Client: Which surface of the target does this nanobody cover?

Consultant: A patch of strands and adjoining loops on a GATA-type domain-containing protein from Bacteroidia. All structures and binding outcomes here are computed, not measured.

Client: The target sequence is: MRYKDDPRQIVVRYPSCCAKCQTRLPKGTVAYYWPRTQTLLCDGCGEPEYRSFLSAAADEDVYAGNGNPY

The starting nanobody, our first baseline, is: QWQLVESGGGLVQAGGSLRLSCTASGFTFSNYGMGWYRQTAGNEREWVAFIYPNGDTEYADSVKGRFTISRDNAKNTVYLQMNSLKPEDTAVYYCAANGGRELEEYPLPTYWGQGTPVTVSS

The two are predicted to dock like this:
């Protein structure tokens, strides 16, 4: 189940700009959205941070679960 | 604090022209993309045109070839030149600034002007 403040990959519906590097985000491009900070990032700026989020979430599941990570 | 003020709307006959202006304050204008949107009663706002910080432009299919968006960074102003106007262009026109901060999970601008009404008569 996804938390409402988790970052997510989205498809841009209206032209926008990356909040970090200001690269163009034309309609229909894939970008990454952080609801907590209301921040939209391009693939170059957002993908590494999104991957880090996914890794941290997976590690939390392993520690919190009864399952064996092996 | 952001402030956006639209002007230039009015009544015009079909086939005529209008130029809308939107003056911004409270942020570094040259770093932001700027867009024009329009809305008719009972409908959601429709994107019309967008100009990137580098000057590149995009247009909705319904206005390509008729409308031109431009910006003057020295005056913190974005313009929409509307030519060959049709009755279907009748709407309230809004400008919005985009610096990558969005209120919703879809990229929608955070601040909008109050709007300037445009009526195109037949």
């Amino acid at each position: 189940m996804r938390y409402k403040d988790d970052p997510r990959q989205i498809v841009v519906r209206y032209p926008s700009c990356c909040a970090k590097c200001q690269t163009r985000l034309p309609k229909g491009t894939v970008a990454y959205y952080w609801p907590r900070t209301q921040t939209l990032l391009c693939d170059g700026c957002g993908e590494p941070e999104y991957r880090s989020f996914l890794s941290a979430a997976a590690d939390e599941d392993v520690y919190a679960g009864n399952g064996n990570p092996y | 604090q952001w402030q956006l003020v639209e002007s230039g709307g009015g009544l015009v006959q079909a086939g005529g022209s209008l130029r809308l202006s939107c003056t911004a304050s409270g942020f570094t204008f040259s770093n932001y993309g700027m867009g024009w949107y329009r809305q008719t009663a009972g409908n959601e706002r429709e994107w019309v045109a967008f100009i990137y910080p580098n000057g590149d432009t995009e247009y909705a299919d319904s206005v390509k070839g008729r409308f031109t968006i431009s910006r003057d960074n020295a005056k913190n102003t974005v313009y929409l030149q509307m030519n060959s106007l049709k009755p279907e262009d009748t709407a309230v026109y809004y400008c919005a600034a985009n610096g990558g901060r969005e209120l919703e999970e879809y990229p929608l601008p955070t601040y909008w002007g109050q709007g300037t009404p445009v009526t195109v008569s037949s």

In round one, what verdict would you give F50->D with L108->I? The binder's F50, in CDR2, rests against target P15, S16 and C17, and its L108, in CDR3, against target Y14.

Consultant: Unfavourable; predicted binding goes down, and no reliable pose emerges. Aspartate probably replaces an aromatic packing surface poorly, though either substitution could be responsible.

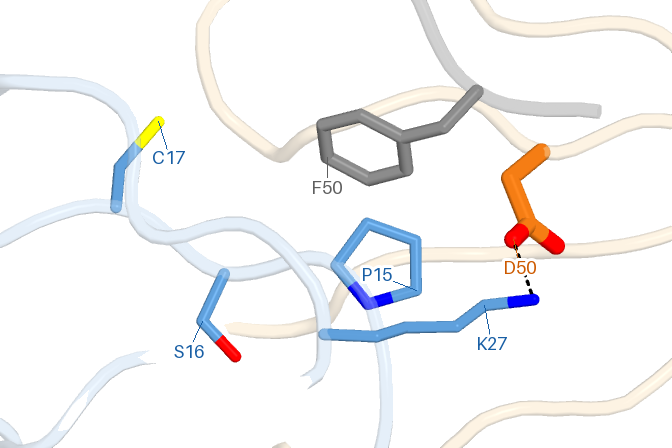
F50->D beside target P15, S16, C17 and K27, with the old side chain gray, the new one orange and target residues blue. Here and below, any dashes link polar atoms that lie close in one sampled model; the text counts only contacts that most of the models share.

Client: Is E58->R a good idea or a bad one? This CDR2 glutamate lies against target P15 and P26.

Consultant: A bad idea; modelled binding drops. The pose is uncertain, but a positive charge may be unwelcome near target R24 and K27.

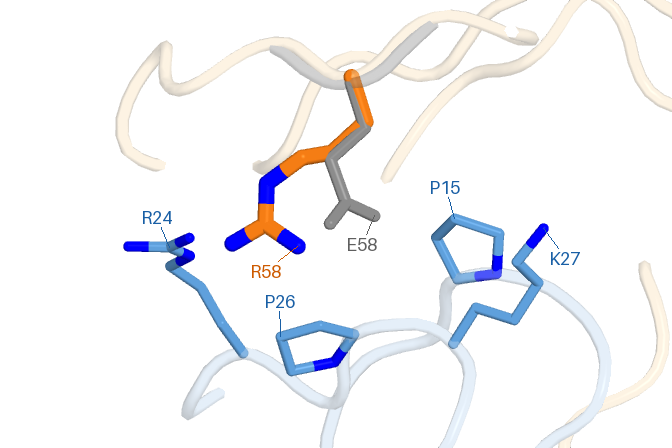
E58->R, overlaid on the baseline pose, near target P15, R24, P26 and K27.

Client: Would N31->R, E104->R and L108->T hurt the binder's grip? In CDR1, N31 grazes target Q22; in CDR3, E104 has a backbone hydrogen bond to target Y33 and L108 meets target Y14.

Consultant: Yes, they are predicted to weaken it. Without a dependable pose, added positive charge and reduced hydrophobic packing are only possible causes.

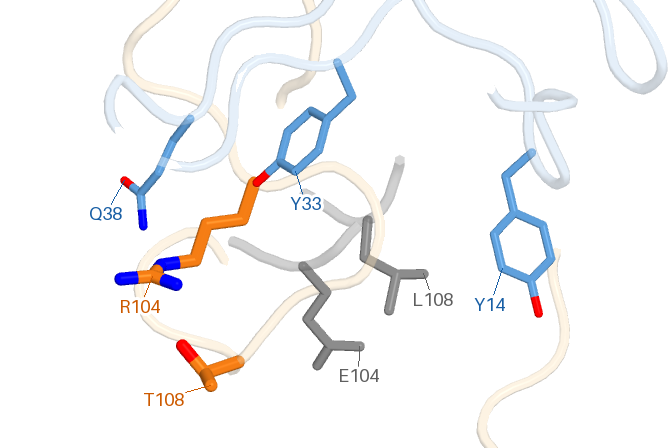
E104->R and L108->T, overlaid on the baseline pose, near target Y14, Y33 and Q38.

Client: Do E58->V, G99->I and E104->F compromise binding? E58 and E104 have the contacts just described, while G99, in CDR3, brushes target C17, C18 and A19.

Consultant: Yes, they compromise predicted binding. The new contacts are unclear. These hydrophobic side chains may crowd the interface or sit exposed to water, but their effects cannot be separated.

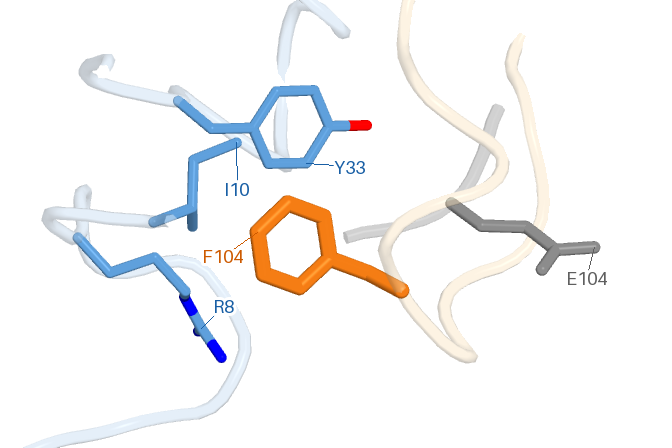
E104->F near target R8, I10 and Y33.

Client: What is your verdict on G33->Y? This CDR1 glycine makes only glancing contact with target C17.

Consultant: Unfavourable; computed binding goes down, so the starting design remains the baseline. The variant has no convincing placement, perhaps because a ring cannot fit where glycine sits.

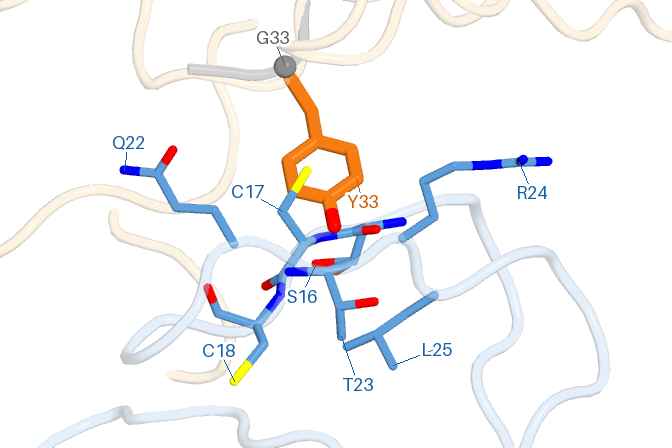
G33->Y, overlaid on the baseline pose, near target S16, C17, C18, Q22 and R24.

Client: E102->G in CDR3: good idea or bad? The glutamate hydrogen-bonds to target S16 and leans on L40, while its backbone bonds to target Y33 and Q38.

Consultant: Good idea; predicted affinity rises, and this becomes the baseline. Glycine keeps both backbone bonds and gives up the side-chain contacts. Holding a carboxylate against hydrophobic L40 may cost more than its hydrogen bond repays.

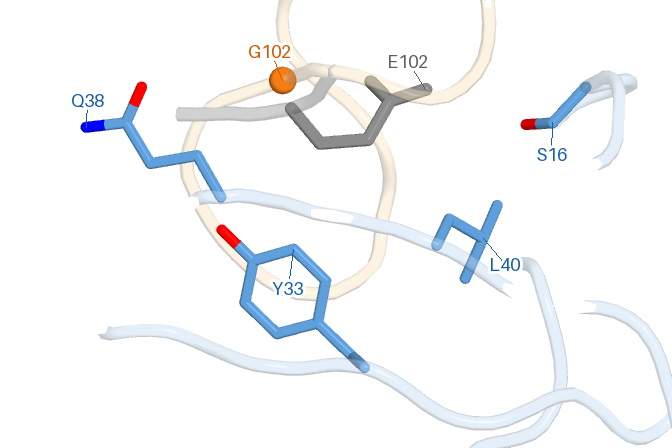
E102->G near target S16, Y33, Q38 and L40.

Client: Would Y52->F hurt the grip? This CDR2 tyrosine lies against target R24.

Consultant: Yes, it is expected to weaken binding. Phenylalanine touches target P15, C17, R24 and L25, so the contacts don't explain the drop. The tyrosine hydroxyl may suit this partly polar spot.

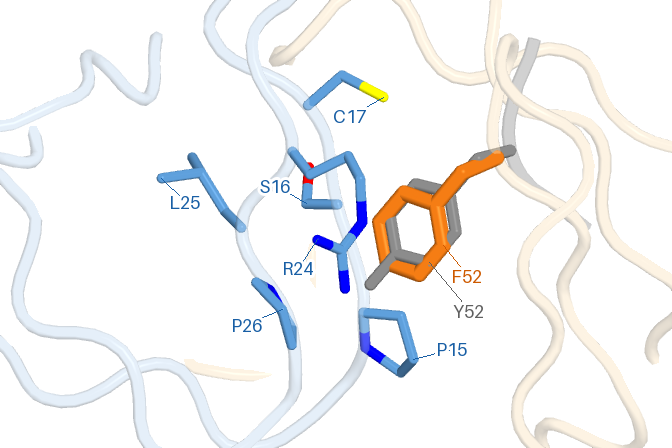
Y52->F near target P15, C17, R24 and L25.

Client: Does D56->I compromise binding relative to the baseline? This CDR2 aspartate forms a salt bridge with target R24.

Consultant: No, predicted binding roughly matches it, and the baseline keeps D56. Isoleucine packs against R24, and contact with arginine's hydrocarbon stem may offset the lost charge pair.

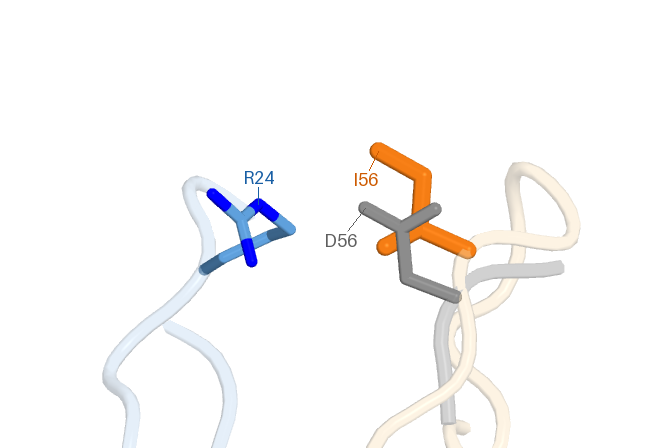
D56->I beside target R24.

Client: How would you judge a round with E58->Y and G99->Y? E58 sits on target P15 and P26, and G99 skims target C17, C18, A19 and Q22.

Consultant: Very unfavourable; modelled binding falls sharply. No trustworthy pose results. The rings may be too bulky, particularly in place of glycine.

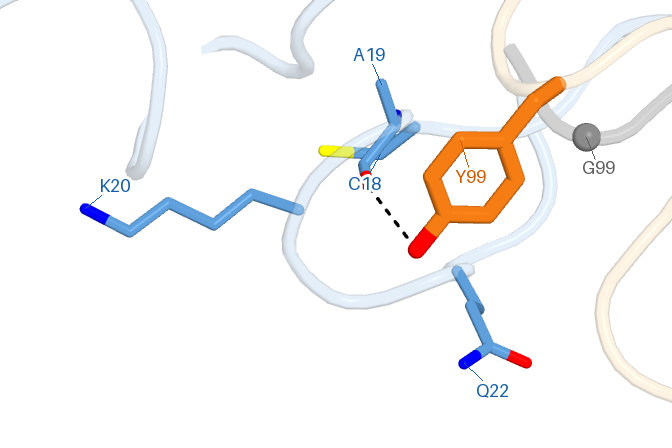
G99->Y near target C18, A19, K20 and Q22.

Client: Is G99->W with G100->L a good idea? G99 has those same light contacts, and its CDR3 neighbour G100 bonds backbone to backbone with target L40.

Consultant: A bad one; predicted binding drops steeply. The binder's placement is uncertain, but these glycines may allow a close approach or a bend that large hydrophobic residues prevent.

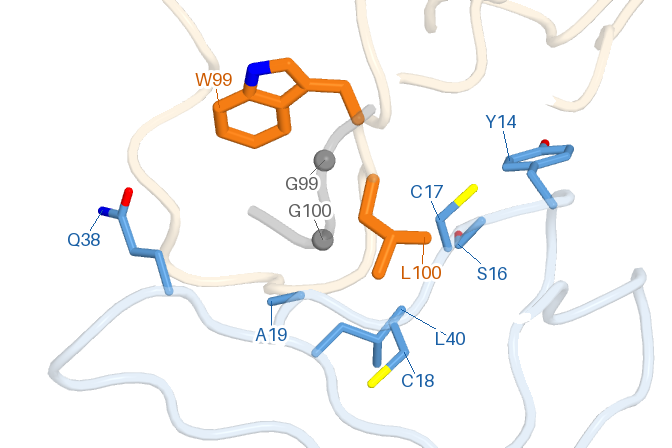
G99->W and G100->L, overlaid on the baseline pose, near target C17, C18, A19 and L40.

Client: Would N98->Y loosen the binder's hold? This CDR3 asparagine nestles against target S16 and hydrogen-bonds to the backbone of C17.

Consultant: Yes, it is predicted to weaken binding greatly, leaving no reliable pose. A compact amide can bond to backbone at close quarters, where tyrosine probably cannot fit.

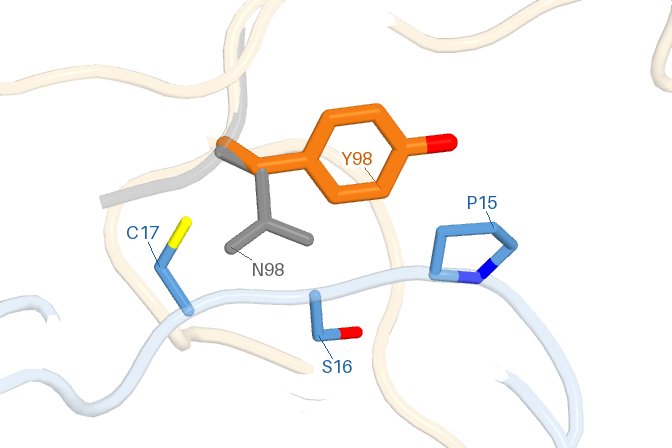
N98->Y near target P15, S16 and C17.

Client: Do L103->V and T110->N, both in CDR3, compromise binding? L103 only grazes target Y33 and Q38, and T110 has no lasting target contact.

Consultant: No, they are a predicted improvement, and both join the baseline. V103 packs against Y33 and makes backbone bonds to Y33 and Q38, while N110 hydrogen-bonds to Q38. Binder G102 and E104 lose their bonds to Y33, but F50 and P107 gain packing on target S16, and Y52 on target C17. The loop seems to settle more snugly, though neither substitution can take sole credit.

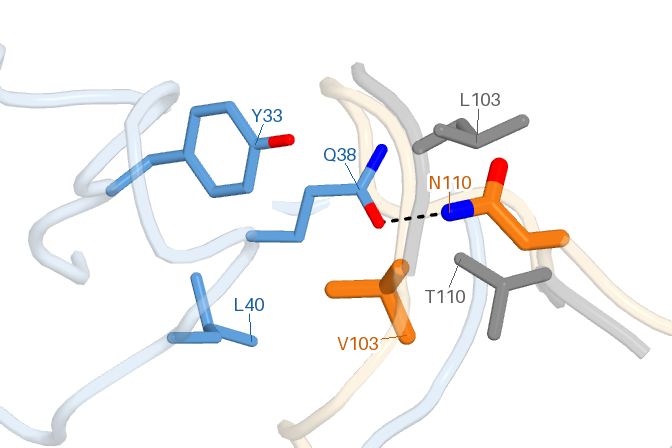
L103->V and T110->N near target Y33, Q38 and L40.

Client: What verdict does P107->G get? This CDR3 proline now rests on target V12, S16 and L40.

Consultant: Favourable; computed binding goes up, and G107 is carried forward. Its backbone hydrogen-bonds to S16, and binder Y106 gains packing on target I10. Glycine has the backbone NH and flexibility that proline lacks, which may let the loop fit better.

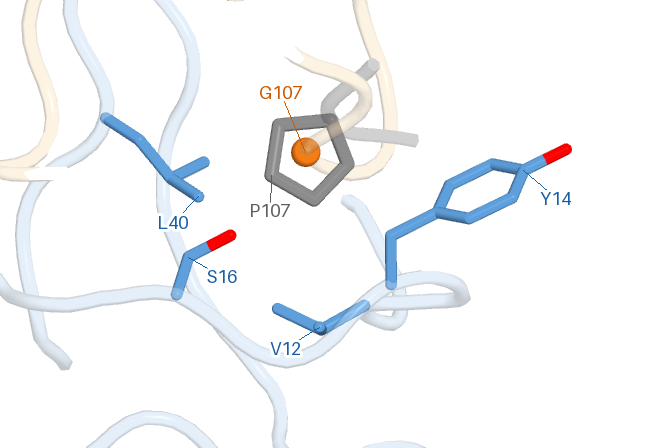
P107->G near target V12, Y14, S16 and L40.

Client: Y52->M with Y106->I: good idea or bad? Y52 touches target C17 and R24. Y106, in CDR3, covers target I10, R13 and Y14 and pairs with the backbone of the latter two.

Consultant: Bad idea; predicted binding drops a long way. M52 keeps the same partners, but I106 loses the I10 packing and the Y14 backbone bond. Binder P53 and D56 also stop packing on C17 and R24, respectively. Flat rings probably cover these surfaces better, though the blame cannot be divided.

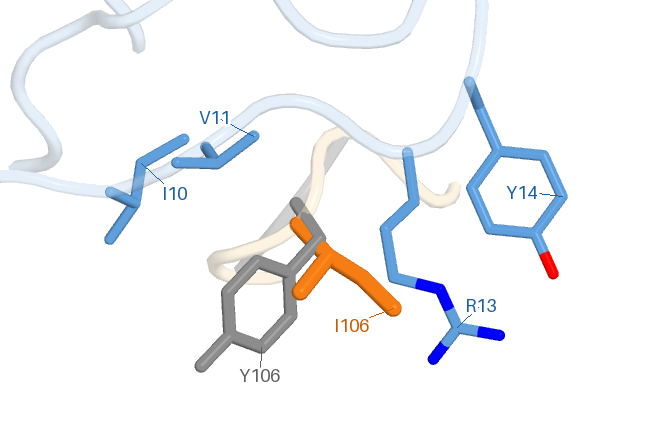
Y106->I near target I10, V11, R13 and Y14.

Client: Would N54->D, E105->G and G107->V hurt the grip? N54, in CDR2, brushes target R24. E105, in CDR3, forms a salt bridge with target R8, packs against I10 and Y33, and has a backbone bond to Y33. G107 bonds to target S16.

Consultant: Yes, modelled binding weakens severely. D54 gains a salt bridge to R24, but G105 and V107 make no stable contact, and the binder shifts. New contacts include a backbone bond from E104 to target A19, while the bonds from E58 to target K27 and from G100 to target L40 disappear. Losing the CDR3 anchors probably outweighs the gains.

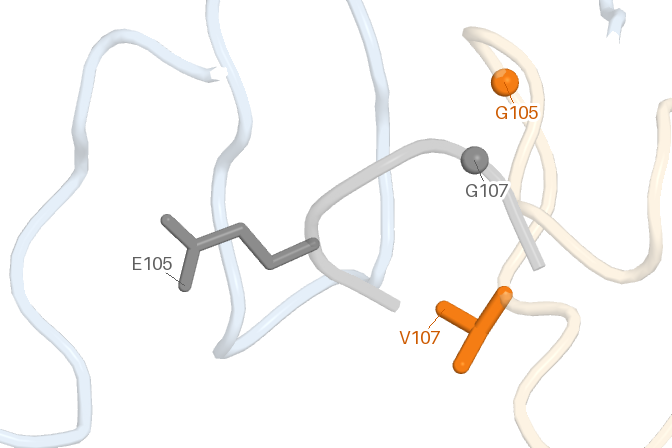
E105->G and G107->V, with the baseline binder overlaid on the new pose and no target residue near enough to draw.

Client: Do G99->N, G102->K and N110->T compromise binding? G99 lightly touches target C17, C18, A19 and Q22; G102 pairs with the backbone of target Q38, and N110 also bonds to Q38.

Consultant: No, predicted binding improves, and all three are kept. N99 makes a backbone bond to Q22, K102 preserves the Q38 pairing, and the restored T110 only grazes Q38. Framework W47 also gains contact with target K27. The Q22 bond may help, but this round does not isolate it.

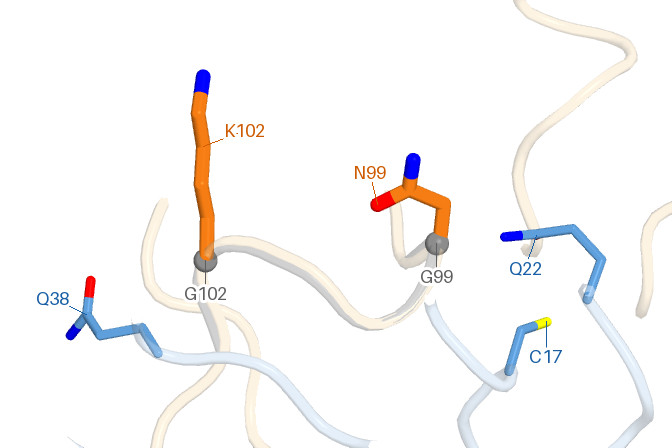
G99->N and G102->K near target C17, Q22 and Q38.

Client: Which variant ranks highest overall?

Consultant: That one, with a confidently modelled interface and far better predicted binding than the start. Its net substitutions are G99->N, E102->K, L103->V and P107->G.

Its sequence is: QWQLVESGGGLVQAGGSLRLSCTASGFTFSNYGMGWYRQTAGNEREWVAFIYPNGDTEYADSVKGRFTISRDNAKNTVYLQMNSLKPEDTAVYYCAANNGRKVEEYGLPTYWGQGTPVTVSS

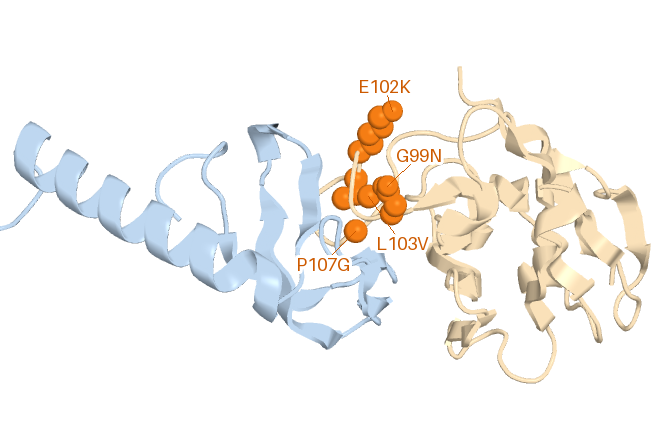
The final complex, with the target pale blue, the binder pale orange and side chains that differ from the start as orange spheres.

Client: So what does this target want from a binder?

Consultant: The predictions favour a CDR3 whose backbone lies close enough to hydrogen-bond to target R13, Y14, S16, Q22, Y33, Q38 and L40. In the binder, that means compact, polar N98 and glycine at 107. Position 102 keeps its backbone pairing as glycine or lysine, and appears better without glutamate. Evidence from combined substitutions also supports N99, G100, V103, aromatic Y106, and acidic E105 facing target R8.

Around that loop, binder W47, F50 and L108 supply hydrophobic cover for target Y14 and P15, with E58 alongside. Beside target R24, binder position 52 does best as tyrosine, while 56 accepts aspartate or isoleucine.

The predictions argue against tyrosine at binder positions 33 and 98 and arginine at 58. Less certainly, since these come with other substitutions, they disfavour aspartate at 50 and bulky hydrophobic residues at 99 and 100.